Designing a nanobody against a tetratricopeptide repeat protein

The target is a tetratricopeptide repeat protein from Cellvibrionaceae, or possibly one domain of it. The site is a mostly helical surface with an adjoining loop, and the binder is a 112-residue nanobody.

Target sequence: MELKILIEEADRFYKLGLLSDAEGKYRKIIEKYPDYYEAWLKMGNIFIRTDQLDAAVLAYETCTAQAPEDVRCWNNLALARVKQGVHTLDNGKSKVLVGTQAYMDLDEFQVKLIKILSSE

Starting nanobody: EVQLVESGGGLVQAGGSLRLSCVASGIIVRTNVLAWYRQPPGNERDWVATITGGATLYADSVKGRFTVSRDNAKNTLYLQMNSLEPEDTATYYCWDNNNKIWGQGTLVTVSS

Residues are numbered sequentially along each chain, without an antibody numbering scheme. All structures and binding outcomes here are computed predictions, not measurements.

At the start, the nanobody's framework lies against target Arg27, Ile30, Glu31, Lys32, Pro34 and Trp40. Of its three binding loops, CDR1 meets target Thr62 and Ala65, CDR2 meets Phe47, Leu58 and Glu61, and CDR3 spans Pro34, Asp35, Thr62, Ala65 and Gln66. Each design below alters the binder and is compared with the current lead, initially this starting nanobody.

Does T50D+A55S do anything to binding? Yes, it greatly weakens predicted binding, and the starting design stays. In CDR2, Thr50 rests against target Leu58 and Ala55 grazes it. The variant has no reliable placement on the target. A charge beside leucine is plausibly costly, but the two substitutions cannot be separated.

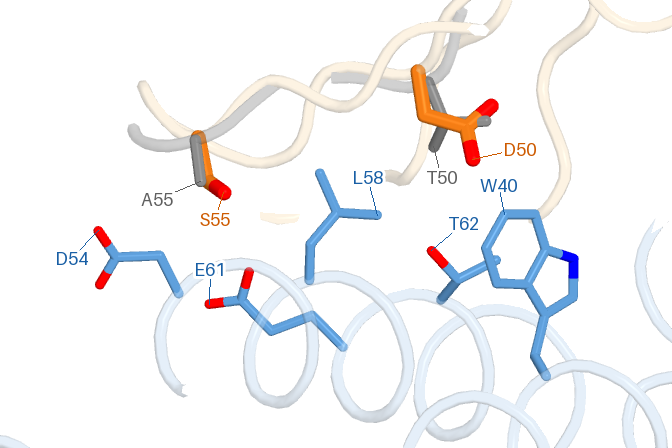
T50D+A55S laid onto the earlier design's pose near target Trp40, Leu58 and Thr62, with old side chains gray, new ones orange and target residues blue. In every panel, a dashed line is a polar contact in that particular model; the description keeps to bonds found in a majority of the models.

Is it correct to say that T50A outperforms the current lead? No, it is predicted to bind far worse, again without a dependable pose. Alanine adds no charge, so charge alone cannot explain the sensitivity of position 50. Threonine's branched shape may fill space beside target Leu58 or support CDR2.

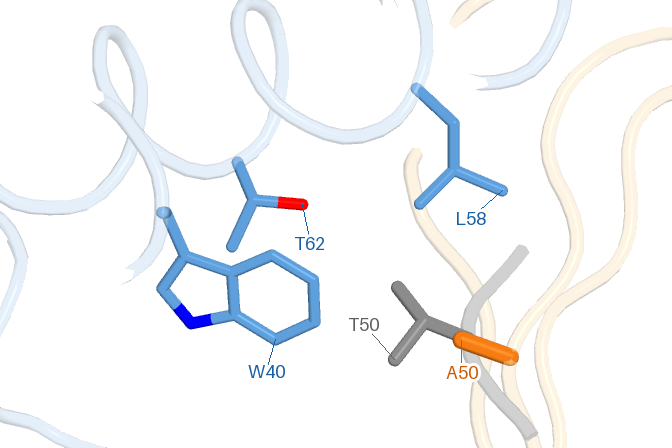
T50A with target Trp40, Leu58 and Thr62.

Does T31N+G54S bind less well than the current lead? No, it is predicted to bind better and becomes the lead. Position 31 in CDR1 makes no lasting target contact before or after. In CDR2, Ser54 gains a hydrogen bond to target Glu61 that glycine lacked. A hydroxyl suits a carboxylate, although this pair does not isolate its contribution.

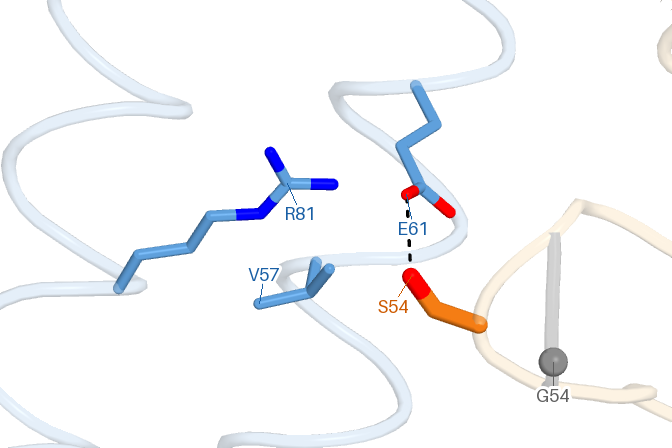
G54S with target Val57, Glu61 and Arg81.

Would swapping the current lead for G53S+N99R improve our hit? Yes, it is a predicted improvement, and both substitutions carry forward. Gly53 in CDR2 only brushes target Glu61, whereas Ser53 hydrogen-bonds to it. Neither Asn99 nor Arg99 in CDR3 holds a target contact. The new bond is a plausible explanation, but credit belongs to the pair.

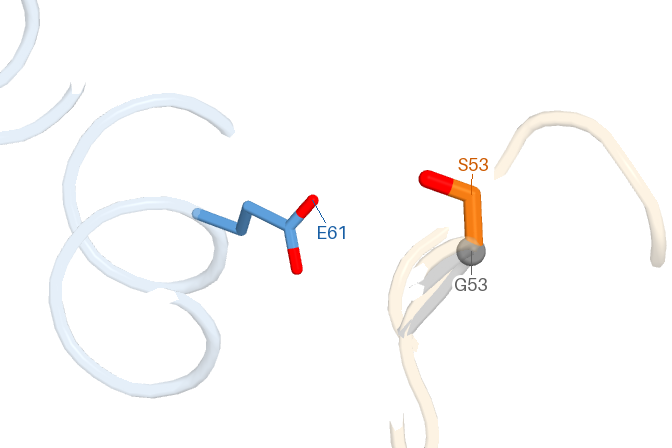
G53S with target Glu61.

How does S54A+A55G affect the favourability of binding? It is predicted to be about the same, so the lead stays. Ala54 loses the serine hydroxyl but bonds to target Glu61 through its backbone and touches Val57 and Leu58. Gly55 gives up most of alanine's contact with target Leu58. Binder Ser53 also gains a backbone bond to Glu61, so gains and losses may balance.

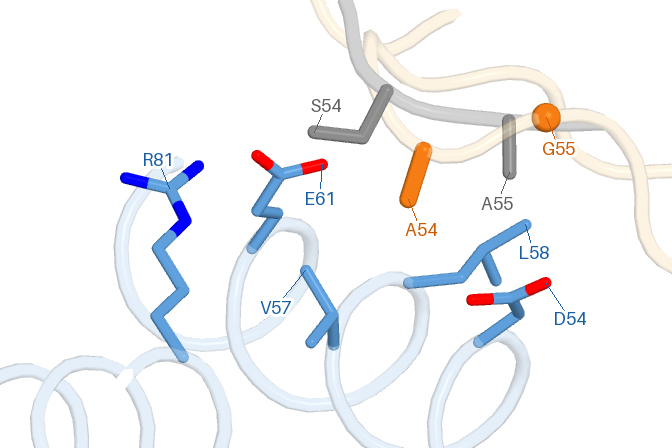
S54A+A55G with target Val57, Leu58 and Glu61.

Is A55G alone a neutral change? No, it is predicted to be beneficial and joins the lead. Contact with target Leu58 shrinks, so added packing is not the explanation; glycine may let CDR2 turn more comfortably. Comparison with the previous design also suggests that serine is preferable to alanine at position 54.

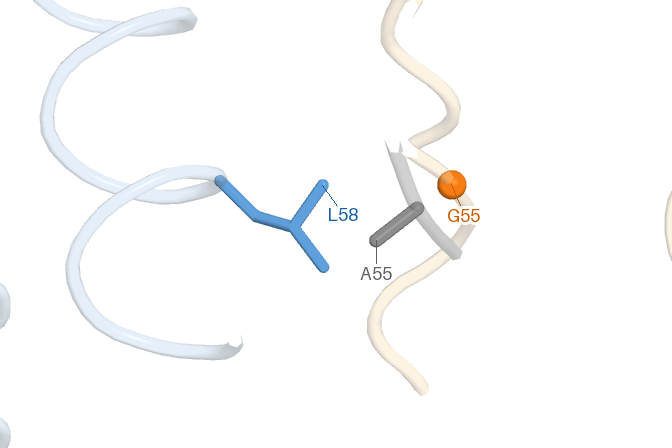
A55G with target Leu58.

Does G55I+T56V make any difference to binding? Yes, it weakens predicted binding and is set aside. Ile55 presses against target Asp54 and Leu58, while position 56 skims Leu58 as either residue. Binder Thr50 picks up contact with Leu58, but binder Leu57 loses target Trp40. The extra bulk may shift CDR2 out of its preferred fit.

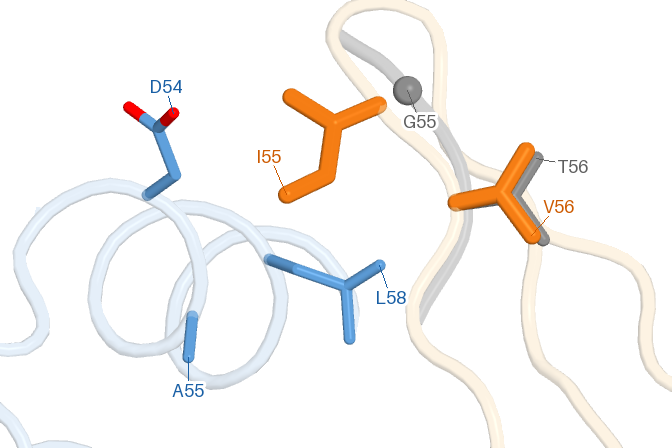
G55I+T56V with target Asp54, Ala55 and Leu58.

Is it fair to say that N98T outperforms the current lead? No, it underperforms in the prediction. In CDR3, Asn98 lies against target Ala65, and threonine instead bonds to that residue's backbone. Binder Asn97 trades packing against target Thr62 for a bond to its backbone, Trp95 loses target Asp35, and Lys100 loses its bond to the target Gln66 backbone. The new bonds apparently do not repay these losses.

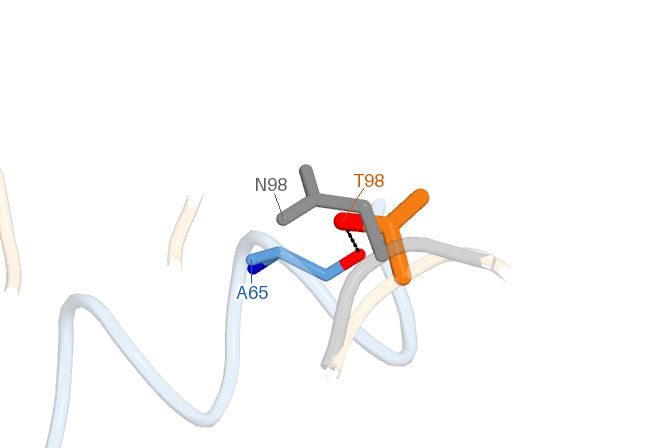
N98T with target Ala65.

Does V33H bind less well than the current lead? Yes, it is predicted to bind less well. Val33 in CDR1 nestles against target Thr62 and Ala65. Histidine keeps Ala65, touches Glu61 and bonds to its backbone, but loses Thr62. A compact nonpolar side chain seems better suited to these small target residues.

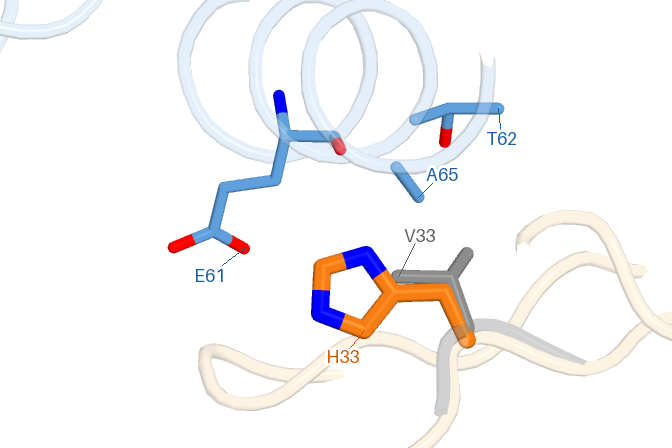
V33H with target Glu61, Thr62 and Ala65.

Would replacing the current lead with S54H+N97T improve matters? No, it is a large predicted setback. His54 keeps a bond to target Glu61 and adds one to Arg81. In CDR3, Thr97 still touches target Gln66 but lacks asparagine's hydrogen bond to it and contact with Thr62. Binder Leu57 loses target Leu58, Trp95 loses Asp35, and Trp47 loses its backbone bond to Glu31. Either substitution could drive this wider loosening.

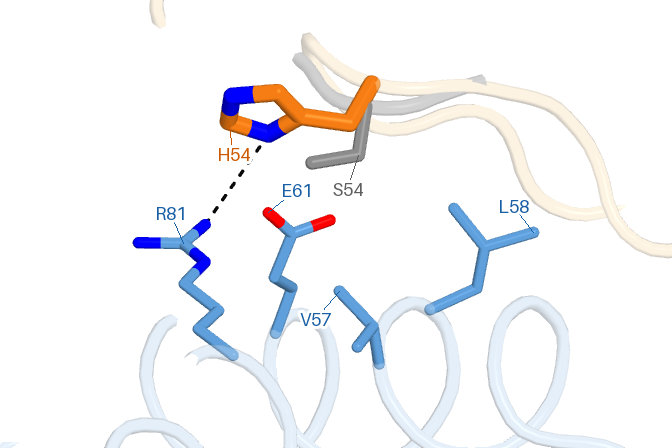
S54H with target Leu58, Glu61 and Arg81.

What does T52H do to the favourability of binding? It goes down sharply in the prediction. Thr52 in CDR2 does two jobs, leaning on target Leu58 and hydrogen-bonding to Glu61. Histidine keeps the bond but loses Leu58. Threonine's methyl and hydroxyl appear well matched to this boundary between nonpolar and charged surface.

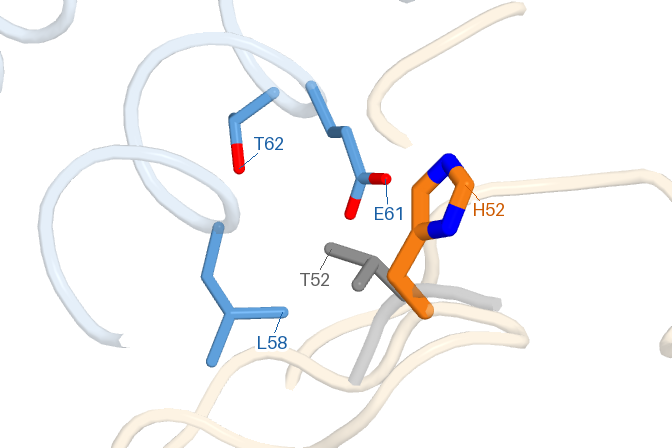
T52H with target Leu58, Glu61 and Thr62.

Is V33T+G55A neutral as far as binding goes? No, it is predicted to be strongly detrimental. Thr33 keeps target Thr62 but loses Ala65, perhaps because a hydroxyl replaces one of valine's methyls. Ala55 restores contact with target Leu58, yet reverses an earlier beneficial substitution. Both may contribute.

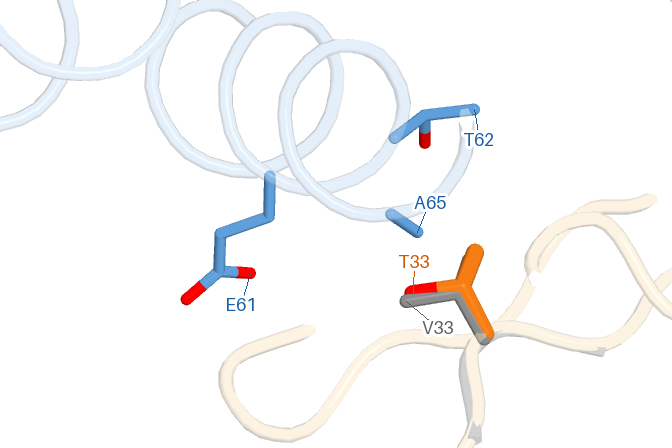
V33T with target Glu61, Thr62 and Ala65.

Does A59Y+N97T affect binding at all? Yes, it weakens predicted binding. Tyr59 in CDR2 settles against target Arg27, which alanine hardly reaches. Thr97 again loses target Thr62 and the bond to Gln66, while binder Lys100 loses its Gln66 bond and Tyr37 leaves target Pro34. Two unfavourable designs now share Thr97, suggesting that asparagine's longer reach matters, though neither isolates it.

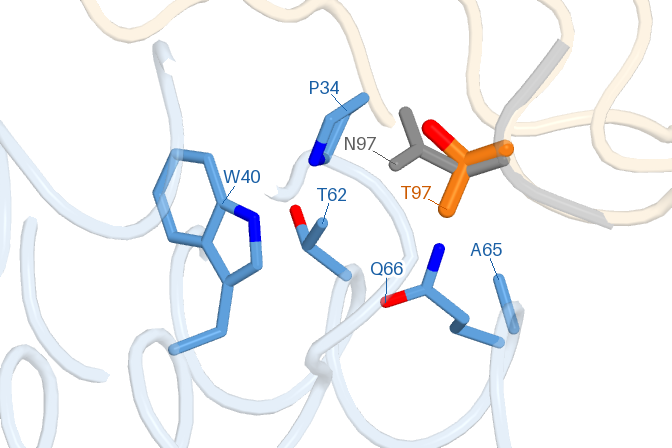
N97T with target Thr62, Ala65 and Gln66.

Is it correct that G55F+W95R outperforms the current lead? No, it is predicted to bind worse. Phe55 extends glycine's light touch on target Leu58 into contact with Asp54, Val57 and Leu58. In CDR3, Trp95 covers target Pro34 and Asp35; arginine keeps Pro34, forms a salt bridge with Asp35 and bonds to Gln66. However, binder Asn97 loses Thr62 and its Gln66 bond, and Lys100 loses Asp35. The new contacts may simply displace useful ones.

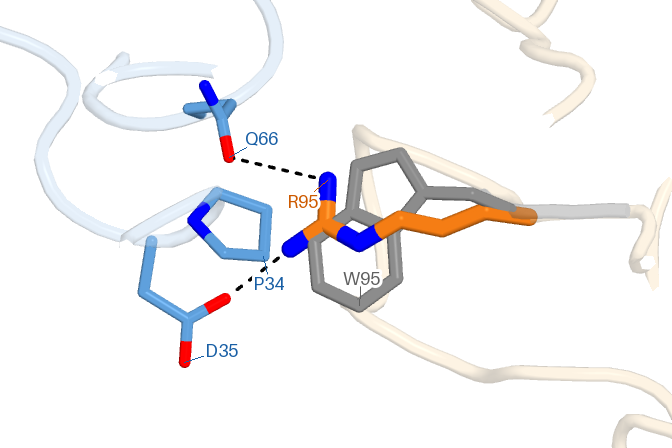
W95R with target Pro34, Asp35 and Gln66.

Does S54D bind less well than the current lead? Yes, far less well in the prediction, with no trustworthy pose. Ser54 can donate a hydrogen bond to target Glu61. Aspartate normally cannot, and it brings negative charge beside that glutamate, so repulsion is a likely cause.

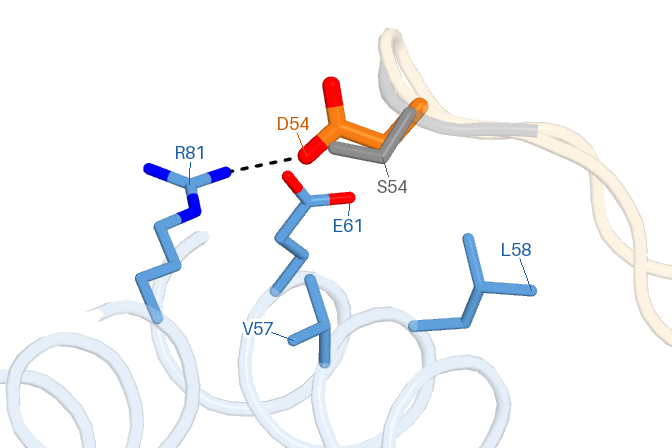
S54D with target Val57, Glu61 and Arg81.

Would trading the current lead for L57T improve our hit? No, it is a severe predicted setback, and no convincing complex emerges. Leu57 in CDR2 fills a hydrophobic patch formed by target Trp40, Phe47, Ala55 and Leu58. Shorter, more polar threonine probably leaves that patch poorly covered.

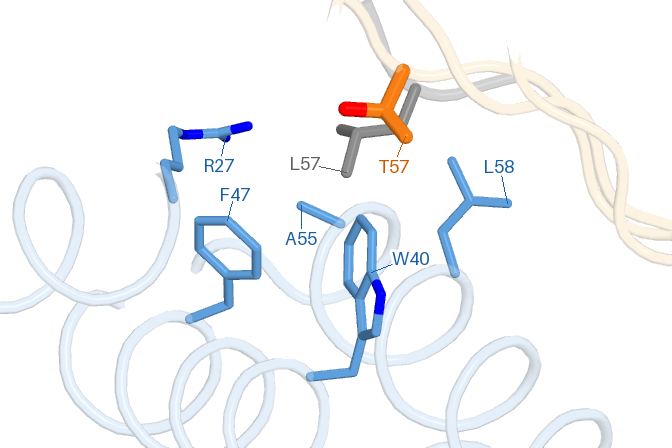
L57T with target Trp40, Phe47, Ala55 and Leu58.

How is the favourability of binding affected by T52Q+G55R? It is predicted to fall steeply, and the variant cannot be placed reliably. Thr52, which serves target Leu58 and Glu61, and Gly55, at the edge of Leu58, both give way to long polar side chains. Crowding is plausible, but neither substitution can be singled out.

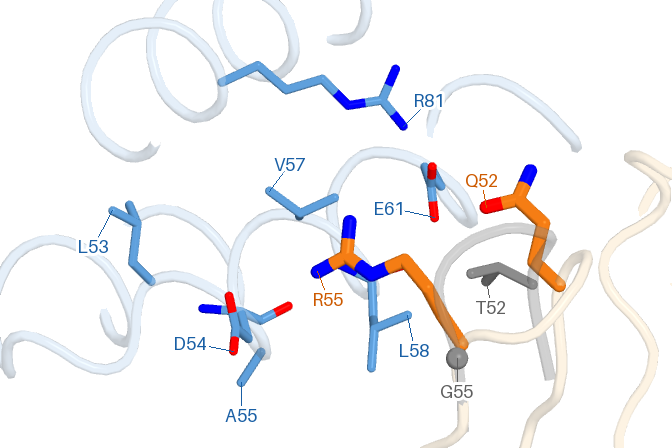
T52Q+G55R laid onto the earlier design's pose near target Asp54, Leu58 and Glu61.

Is W95R alone a neutral change? No, it is predicted to be detrimental, so the earlier pair's decline need not come from Phe55. Arg95 again touches target Pro34, pairs with Asp35 and bonds to Gln66. Meanwhile binder Arg45 loses its bond to the target Glu31 backbone, Trp47 loses Arg27, and Asn97 loses Thr62. Tryptophan's broad ring may seat the nanobody better than a salt bridge does.

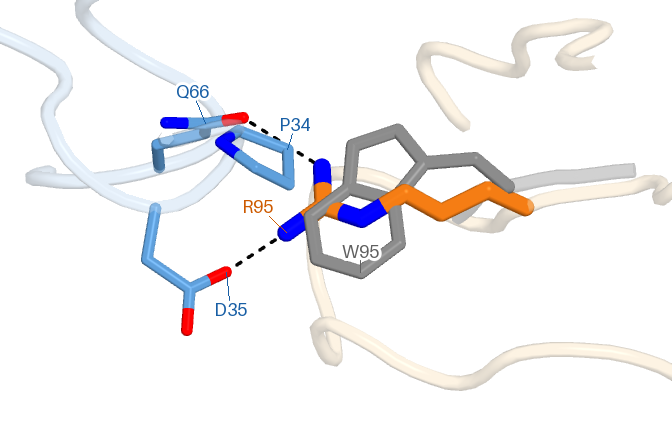
W95R with target Pro34, Asp35 and Gln66.

The best design overall carries T31N+G53S+G54S+A55G+N99R. It is predicted to bind far better than the start, with a confidently modelled interface.

Final nanobody: EVQLVESGGGLVQAGGSLRLSCVASGIIVRNNVLAWYRQPPGNERDWVATITSSGTLYADSVKGRFTVSRDNAKNTLYLQMNSLEPEDTATYYCWDNNRKIWGQGTLVTVSS

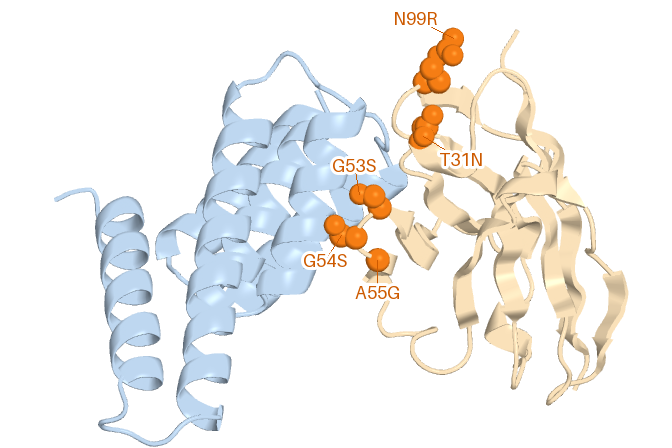
The final complex, with the target pale blue, the binder pale orange and side chains that differ from the start shown as orange spheres.

What does this target want from a binder? In CDR2, the predictions favour hydrophobic Leu57 in the patch around target Trp40 and Phe47, and small hydroxyl side chains, Thr52 and Ser54, facing target Glu61. They favour glycine at 55 and threonine at 50, even though Thr50 has no steady contact in the final model. Ser53, Asn31 and Arg99 arrive in favourable pairs but also lack steady final contacts, so their individual value is uncertain.

Elsewhere, the predictions favour compact Val33 against target Thr62 and Ala65, aromatic Trp95 over Pro34 and Asp35, Asn98 beside Ala65 and probably Asn97 bonding to Gln66. The rest of the modelled interface includes binder Trp47 across target Arg27, Ile30, Glu31 and Trp40, Glu44 paired with target Lys32, and Tyr37, Arg45, Lys100 and Trp102 around the Pro34 loop, none of them varied here.

The predictions disfavour negative charge beside target Glu61, a smaller polar residue at binder position 57, and larger side chains at 33, 52 and probably 55. They also disfavour gaining a hydrogen bond or salt bridge at the cost of the surrounding fit.